Designing a minibinder for an Amycolatopsis DUF397 domain-containing protein

Target sequence: MNWRKSSFSENGANCVEVADEPGPGRLVRDSKNRSGGEIPLTGDEWTEFLKAARERDFAHQPGGVNVELLADGGARMTKGKVVLTFTADEMTAFYAGVDAGEFDKHRECPNSPDGWHDYSGGRCRHCGKPE

Starting binder sequence: NKLEKRPEKYLKKEGFSRRARILAMSILRQALSLVKNGLKFPAKSYLRNAKKFKKKARRAIKRFIRKVEKIAKKELKKKKAAASQ

The predicted pose of the binder on its target:
Amino acid sequence: MNWRKSSFSENGANCVEVADEPGPGRLVRDSKNRSGGEIPLTGDEWTEFLKAARERDFAHQPGGVNVELLADGGARMTKGKVVLTFTADEMTAFYAGVDAGEFDKHRECPNSPDGWHDYSGGRCRHCGKPE
Amino acid sequence: NKLEKRPEKYLKKEGFSRRARILAMSILRQALSLVKNGLKFPAKSYLRNAKKFKKKARRAIKRFIRKVEKIAKKELKKKKAAASQ
């Protein structure tokens, strides 16, 4: 399972991590508490969650995820029994990655060490797929 | 004031790289989202984290964050005034 983070997070920084499940689903975890559980999202739920993240509007619990905005600018994500808490810096980097399309399914690259295509000259450096 | 009306143009004029503009827009949009939910924009947190940027970019991003703080305070004041009707 390849865990990925926003390219706007510094190397080694605490961050939102996203991994593929078998099939179109995703797992989300907190890099500062990797044993604290994972939020599972089906492919459709992930699509809903990304749309909500792009719009900054989580009011209808997209993908079954409750996202509570915290006074410090962070967020608390809850689904079922799993609770993940992120700082303002972590959320800002995640949102920047969402806005840049880094978590869209069409950007996924199985050969990439971070899970994403890295285009140079119109082709991915890891798999050769055209942009 | 220009940032409020035309944020992308403001960021280009300040010399932000494409990636820095994406991050800056993410900060602005988060600030507006917090205000929409009745929350303050925690400018001190973002100003502290700006130390991670190179010296030239640090000044520009700090100036941007202070402008975002002014916008957020203005919008929050308007929201609270409307709610007290």

The binder meets the target through its second and third helices and the loop between them. The site includes a target helix bearing T92, Y95 and A96, loops bearing F8, E10, R56 and D57, and a hairpin around L69 to G73. All complexes are modeled, so every binding outcome is a prediction. Each round mutates the template, the best binder so far.

1. What happens with I to Y at position 27 and K to P at 52? Result: Predicted binding is worse. I27 lies against target T92 and K52 reaches target E10 and D89, but neither replacement holds a steady contact. Proline may also disturb the third helix.

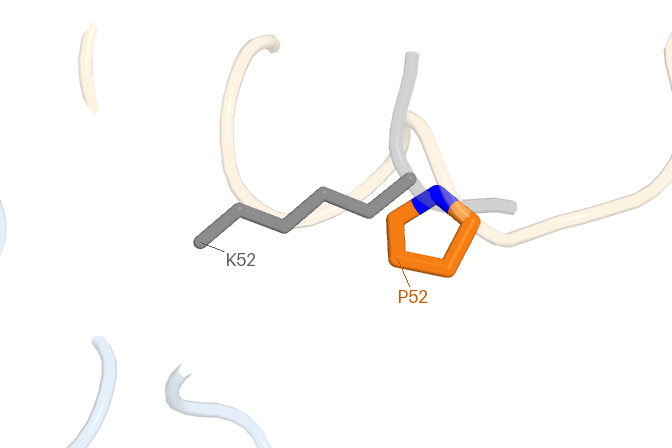
K to P at 52, with the old side chain gray, the new one orange and no target residues (blue) near enough to draw. The close-ups each come from a single predicted structure, whose polar contacts are dashed; the text goes by what most predictions agree on, which may be fewer bonds.

2. What about L to F at position 34 and S to K at 45? Result: The design is predicted to bind better and becomes the template. F34 keeps leucine's contact with target G73 and adds L69, while K45 reaches target D72, where serine has no steady partner. Fuller coverage of the hairpin may explain the gain.

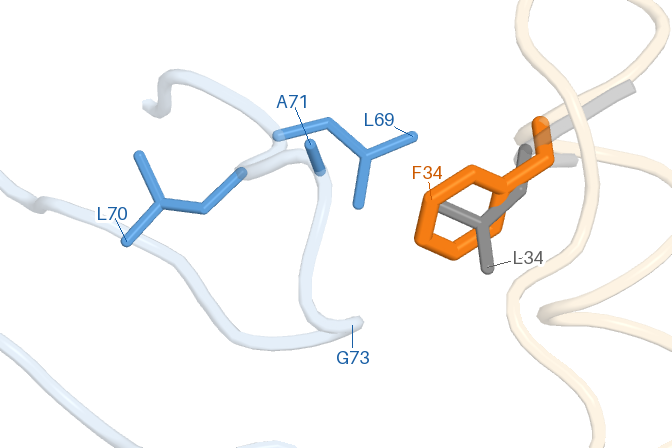
L to F at 34, with target L69, A71 and G73.

3. How do I to D at position 22 and K to H at 52 fare? Result: Far worse binding is predicted. D22 retains target F8 but loses A96 and A100, putting a charge beside a nonpolar patch. H52 trades lysine's salt bridge to target E10 for a hydrogen bond.

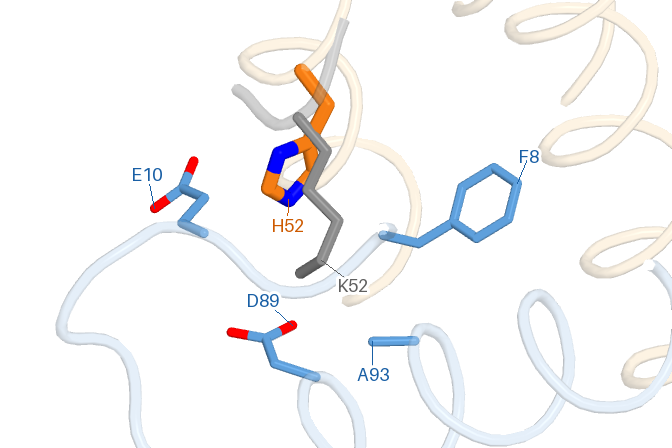
K to H at 52, with target E10 and D89.

4. What follows from Q to L at position 30 and P to R at 42? Result: Modeled binding is far worse. L30 keeps target Y95 and adds R56, while position 42 moves from target D72 to L69 and A71. Binder K36 loses its salt bridge to target D57, and losing proline may loosen the loop.

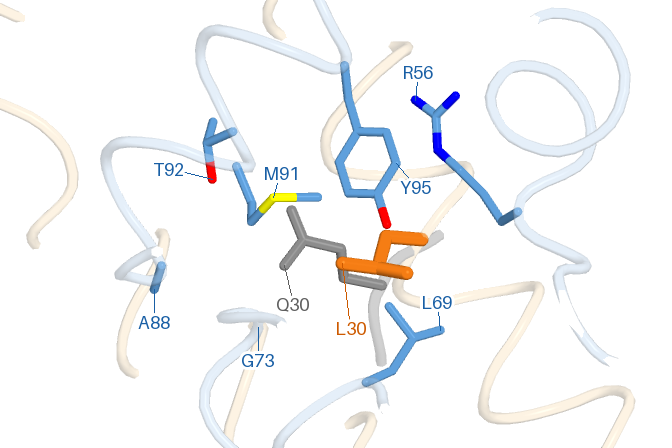
Q to L at 30, with target R56 and Y95.

5. What about I to V at position 27 and K to Y at 52? Result: The variant is expected to bind worse. The shorter V27 only grazes target T92. Y52 still lies against target E10 but lacks the charge for lysine's salt bridge.

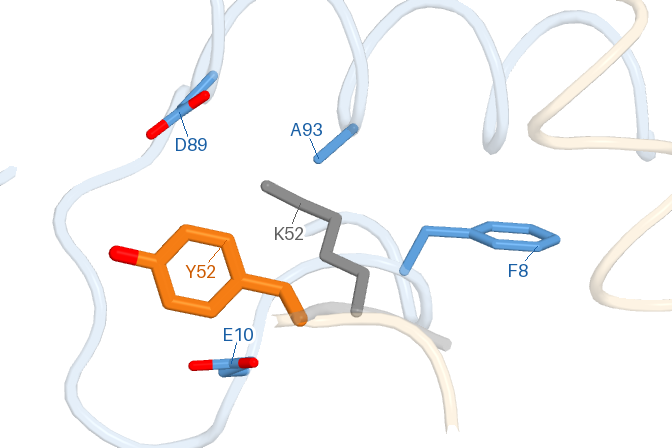
K to Y at 52, with target E10 and D89.

6. What do F to W at position 34 and P to Y at 42 do? Result: They make predicted binding far worse. F34 and P42 both rest on the target hairpin, which larger rings may crowd. The new pose is too uncertain to tell.

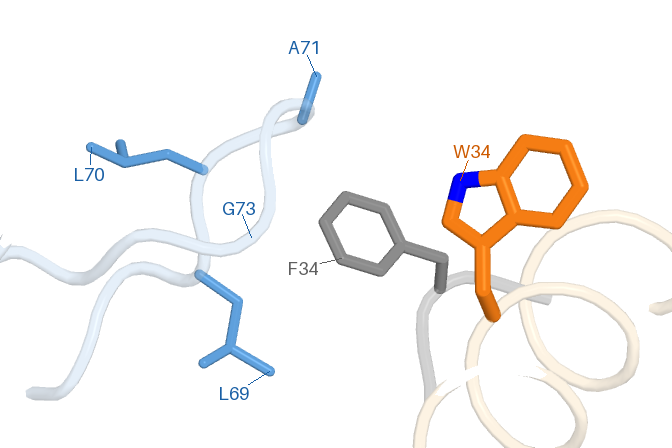
F to W at 34, with target L69 and G73.

7. How about I to F at position 22 and F to N at 34? Result: Computed binding is far worse. F22 keeps target F8 and A100 but exchanges A96 for D99. Small, polar N34 gives up target L69 and G73 and only brushes A71, a plausible cost.

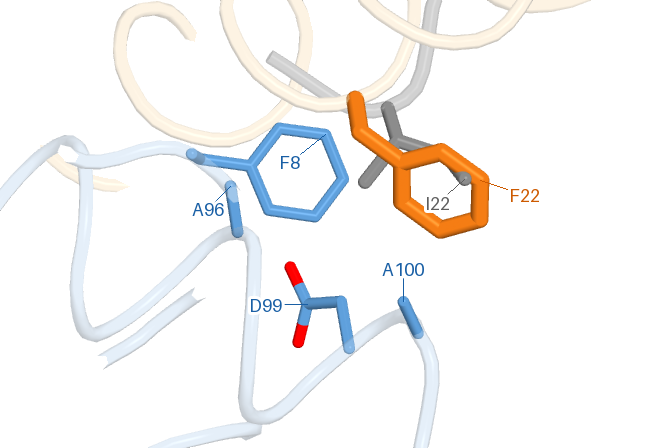
I to F at 22, with target F8, A96, D99 and A100.

8. What comes of L to M at position 39 and K to R at 73? Result: Better binding is predicted, and both mutations enter the template. L39 only skims target L69, whereas flexible M39 settles against L69 and A71. Binder position 73 has no steady target contact before or after, though neither mutation is tested alone.

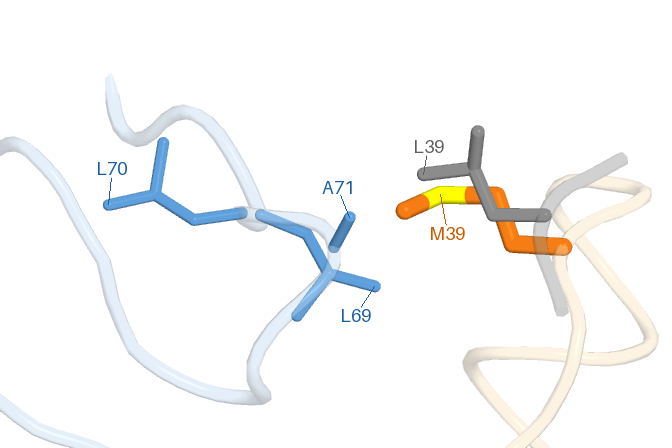
L to M at 39, with target L69, L70 and A71.

9. What about S to A at position 26 and N to Q at 49? Result: This pair is predicted to bind better and is carried forward. A26 gives up serine's hydrogen bonds but nestles against target Y95 as well as A96. Where N49 simply touches target T92, the longer Q49 also touches D89 and hydrogen-bonds to T92 and the A88 backbone. Either mutation could contribute.

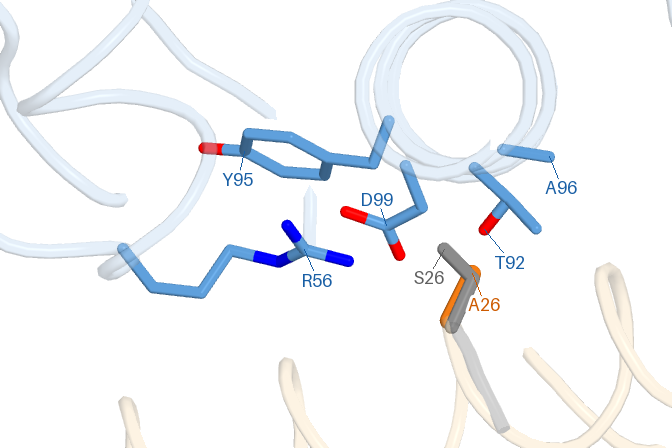
S to A at 26, with target R56, Y95 and A96.

10. How do R to L at position 19 and Y to Q at 46 fare? Result: Modeled binding is worse. L19 keeps target F8 but cannot make arginine's hydrogen bond to the target S7 backbone. Position 46 leaves target G73 for a hydrogen bond to T92, apparently too little compensation.

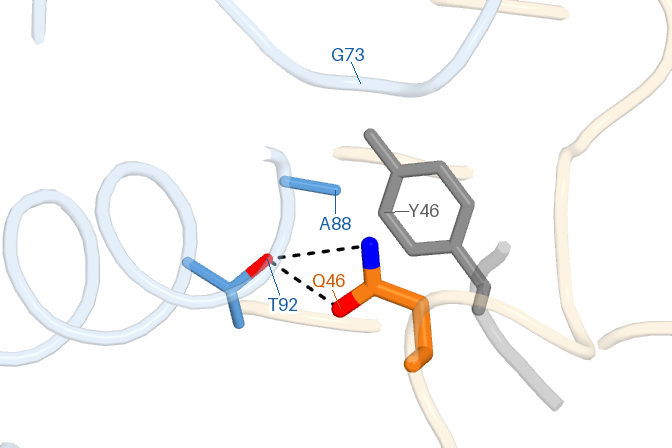
Y to Q at 46, with target G73, A88 and T92.

11. What happens with I to L at position 27 and S to W at 33? Result: The prediction is worse binding. L27 meets target T92 more fully, and W33 extends beyond target R56 to F58, L69 and Y95. Binder A26 and Y46 lose target Y95 and G73, respectively, but the contacts give no clear explanation.

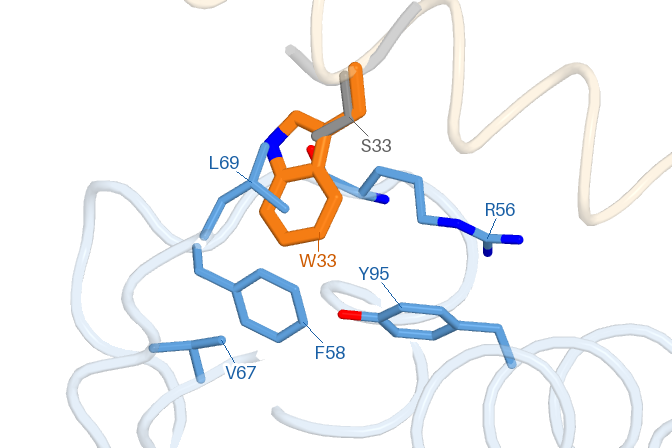
S to W at 33, with target R56, F58, L69 and Y95.

12. What about A to Y at position 26 and K to Y at 52? Result: The design is expected to bind far worse. Bulky Y26 leaves target A96 for R56 and T92, while binder R29, Q30 and S33 lose packing, suggesting crowding. Y52 forfeits the salt bridge to target E10.

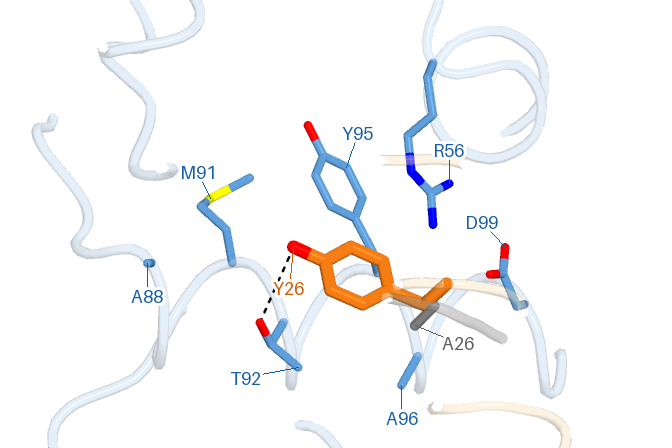
A to Y at 26, with target R56, T92, Y95 and A96.

13. What do R to N at position 29 and Q to I at 30 do? Result: Predicted binding is about the same, and the template stays. N29 loses the salt bridge to target D99 but removes a like charge beside target R56, effects that may cancel. I30 keeps target Y95 and adds T92.

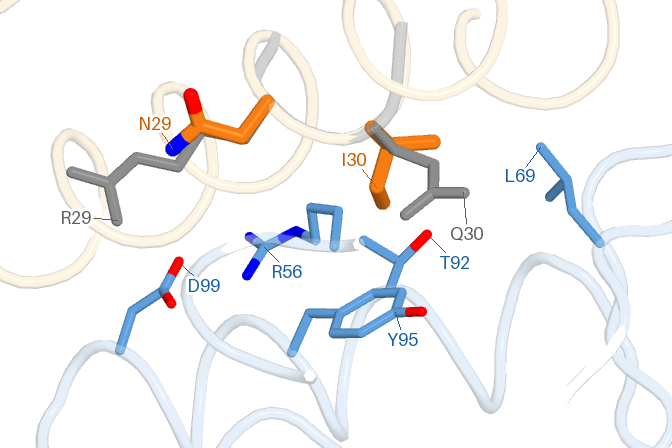
R to N at 29 and Q to I at 30, with target R56, T92, Y95 and D99.

14. How about A to P at position 26 and P to A at 42? Result: Far worse binding is computed. In the template, A26 touches target Y95 and A96, and P42 touches target D72. The variant cannot be placed reliably, perhaps because proline distorts the second helix or alanine relaxes the loop.

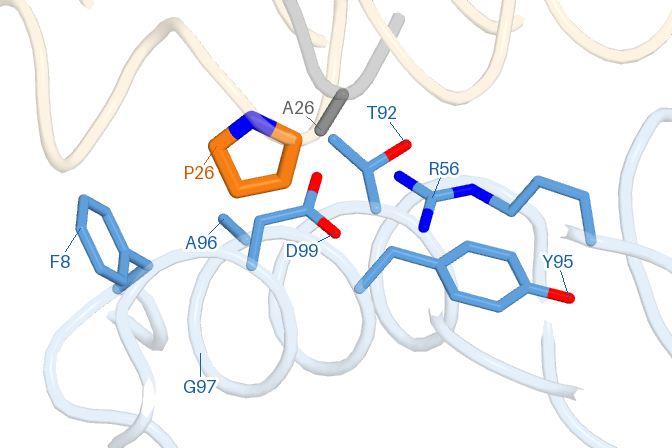
A to P at 26, with target Y95 and A96.

15. What follows from K to R at position 36 and Y to Q at 46? Result: Binding is predicted to be worse. R36 stays positive but swaps the salt bridge with target D57 for hydrogen bonds to the target backbone at E55 and R56. Position 46 again leaves target G73, now for A88 and T92.

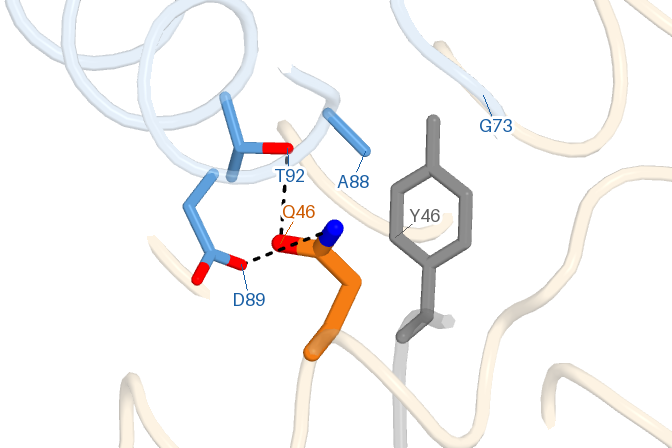
Y to Q at 46, with target G73, A88 and T92.

16. What comes of F to R at position 34 and K to Q at 52? Result: Modeled binding is far worse, and the pose shifts. R34 abandons target L69, A71 and G73 for D72, suggesting that a charge cannot replace the ring's packing. Q52 turns from acidic target E10 and D89 to F8.

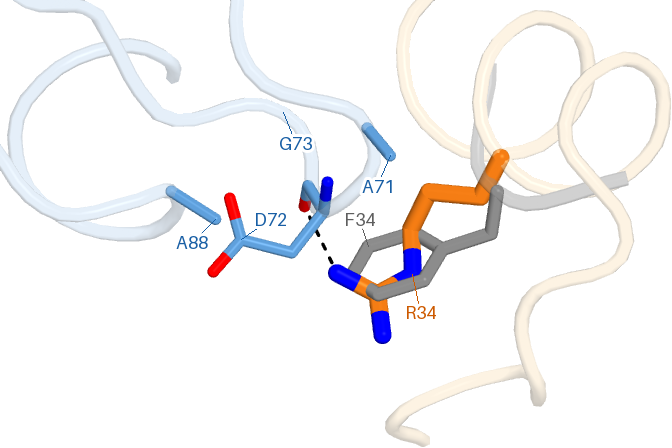
F to R at 34, with target A71, D72 and G73.

17. What about R to N at position 19 and K to E at 52? Result: The variant is predicted to bind far worse. No reliable pose emerges. Asparagine may be too short to replace arginine at target S7 and F8, and glutamate probably repels lysine's partners, target E10 and D89.

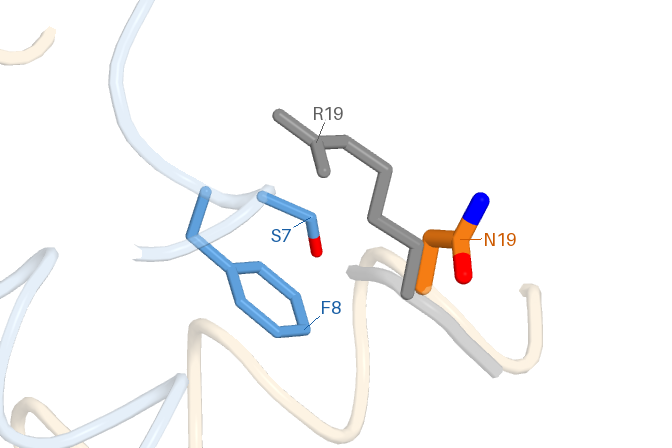
R to N at 19, with target S7 and F8.

18. How do A to Q at position 26 and K to Y at 45 fare? Result: Predicted binding is far worse. Q26 keeps target Y95 and A96 and adds T92, while Y45 still touches target D72, now without an opposing charge. Binder Q49 loses a hydrogen bond and K52 its salt bridge, which only partly explains so large a drop.

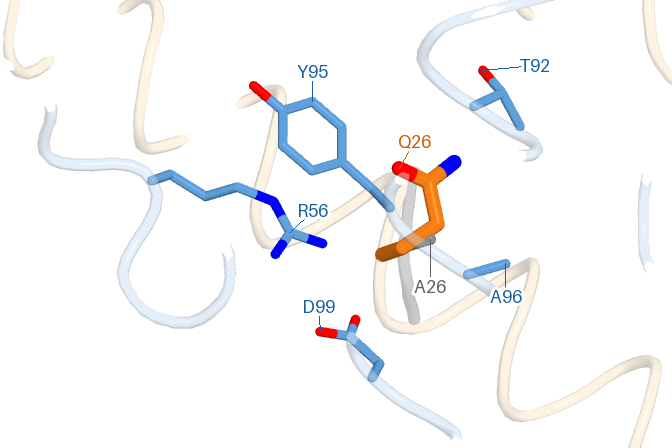
A to Q at 26, with target T92, Y95 and A96.

The best design comes from round 9 and carries F34, K45, M39, R73, A26 and Q49. It has a confidently modeled interface and is predicted to bind far better than the start.

Final binder sequence: NKLEKRPEKYLKKEGFSRRARILAMAILRQALSFVKNGMKFPAKKYLRQAKKFKKKARRAIKRFIRKVEKIARKELKKKKAAASQ

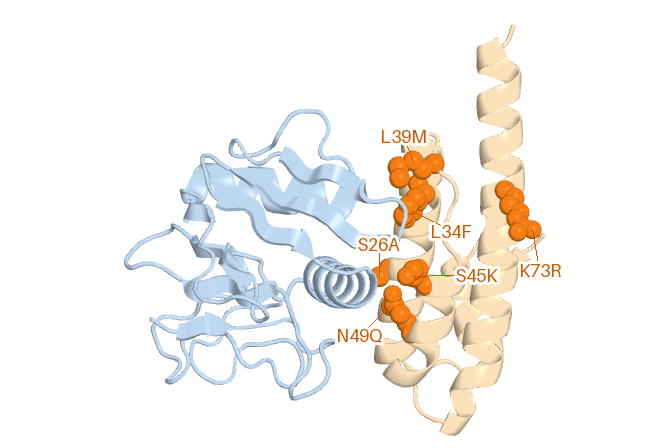
The final complex, with the target pale blue, the binder pale orange and mutated side chains as orange spheres.

Because the mutations come in pairs, preferences at single positions are inferences. Against the target helix, the predictions favor nonpolar isoleucine at binder position 22, small alanine at 26 and hydrogen-bonding glutamine at 49. Over the hairpin they favor packing by binder F34, M39, P42 and Y46, with K45 beside target D72. They also favor arginine at 19 for the target S7 backbone, lysine at 36 for target D57, and lysine at 52 for target E10 and D89. Binder positions 29 and 30 appear more tolerant. The predictions argue against bulk or proline at 26, polar or oversized side chains at 34, replacing the proline at 42, and removing or reversing the charge at 52.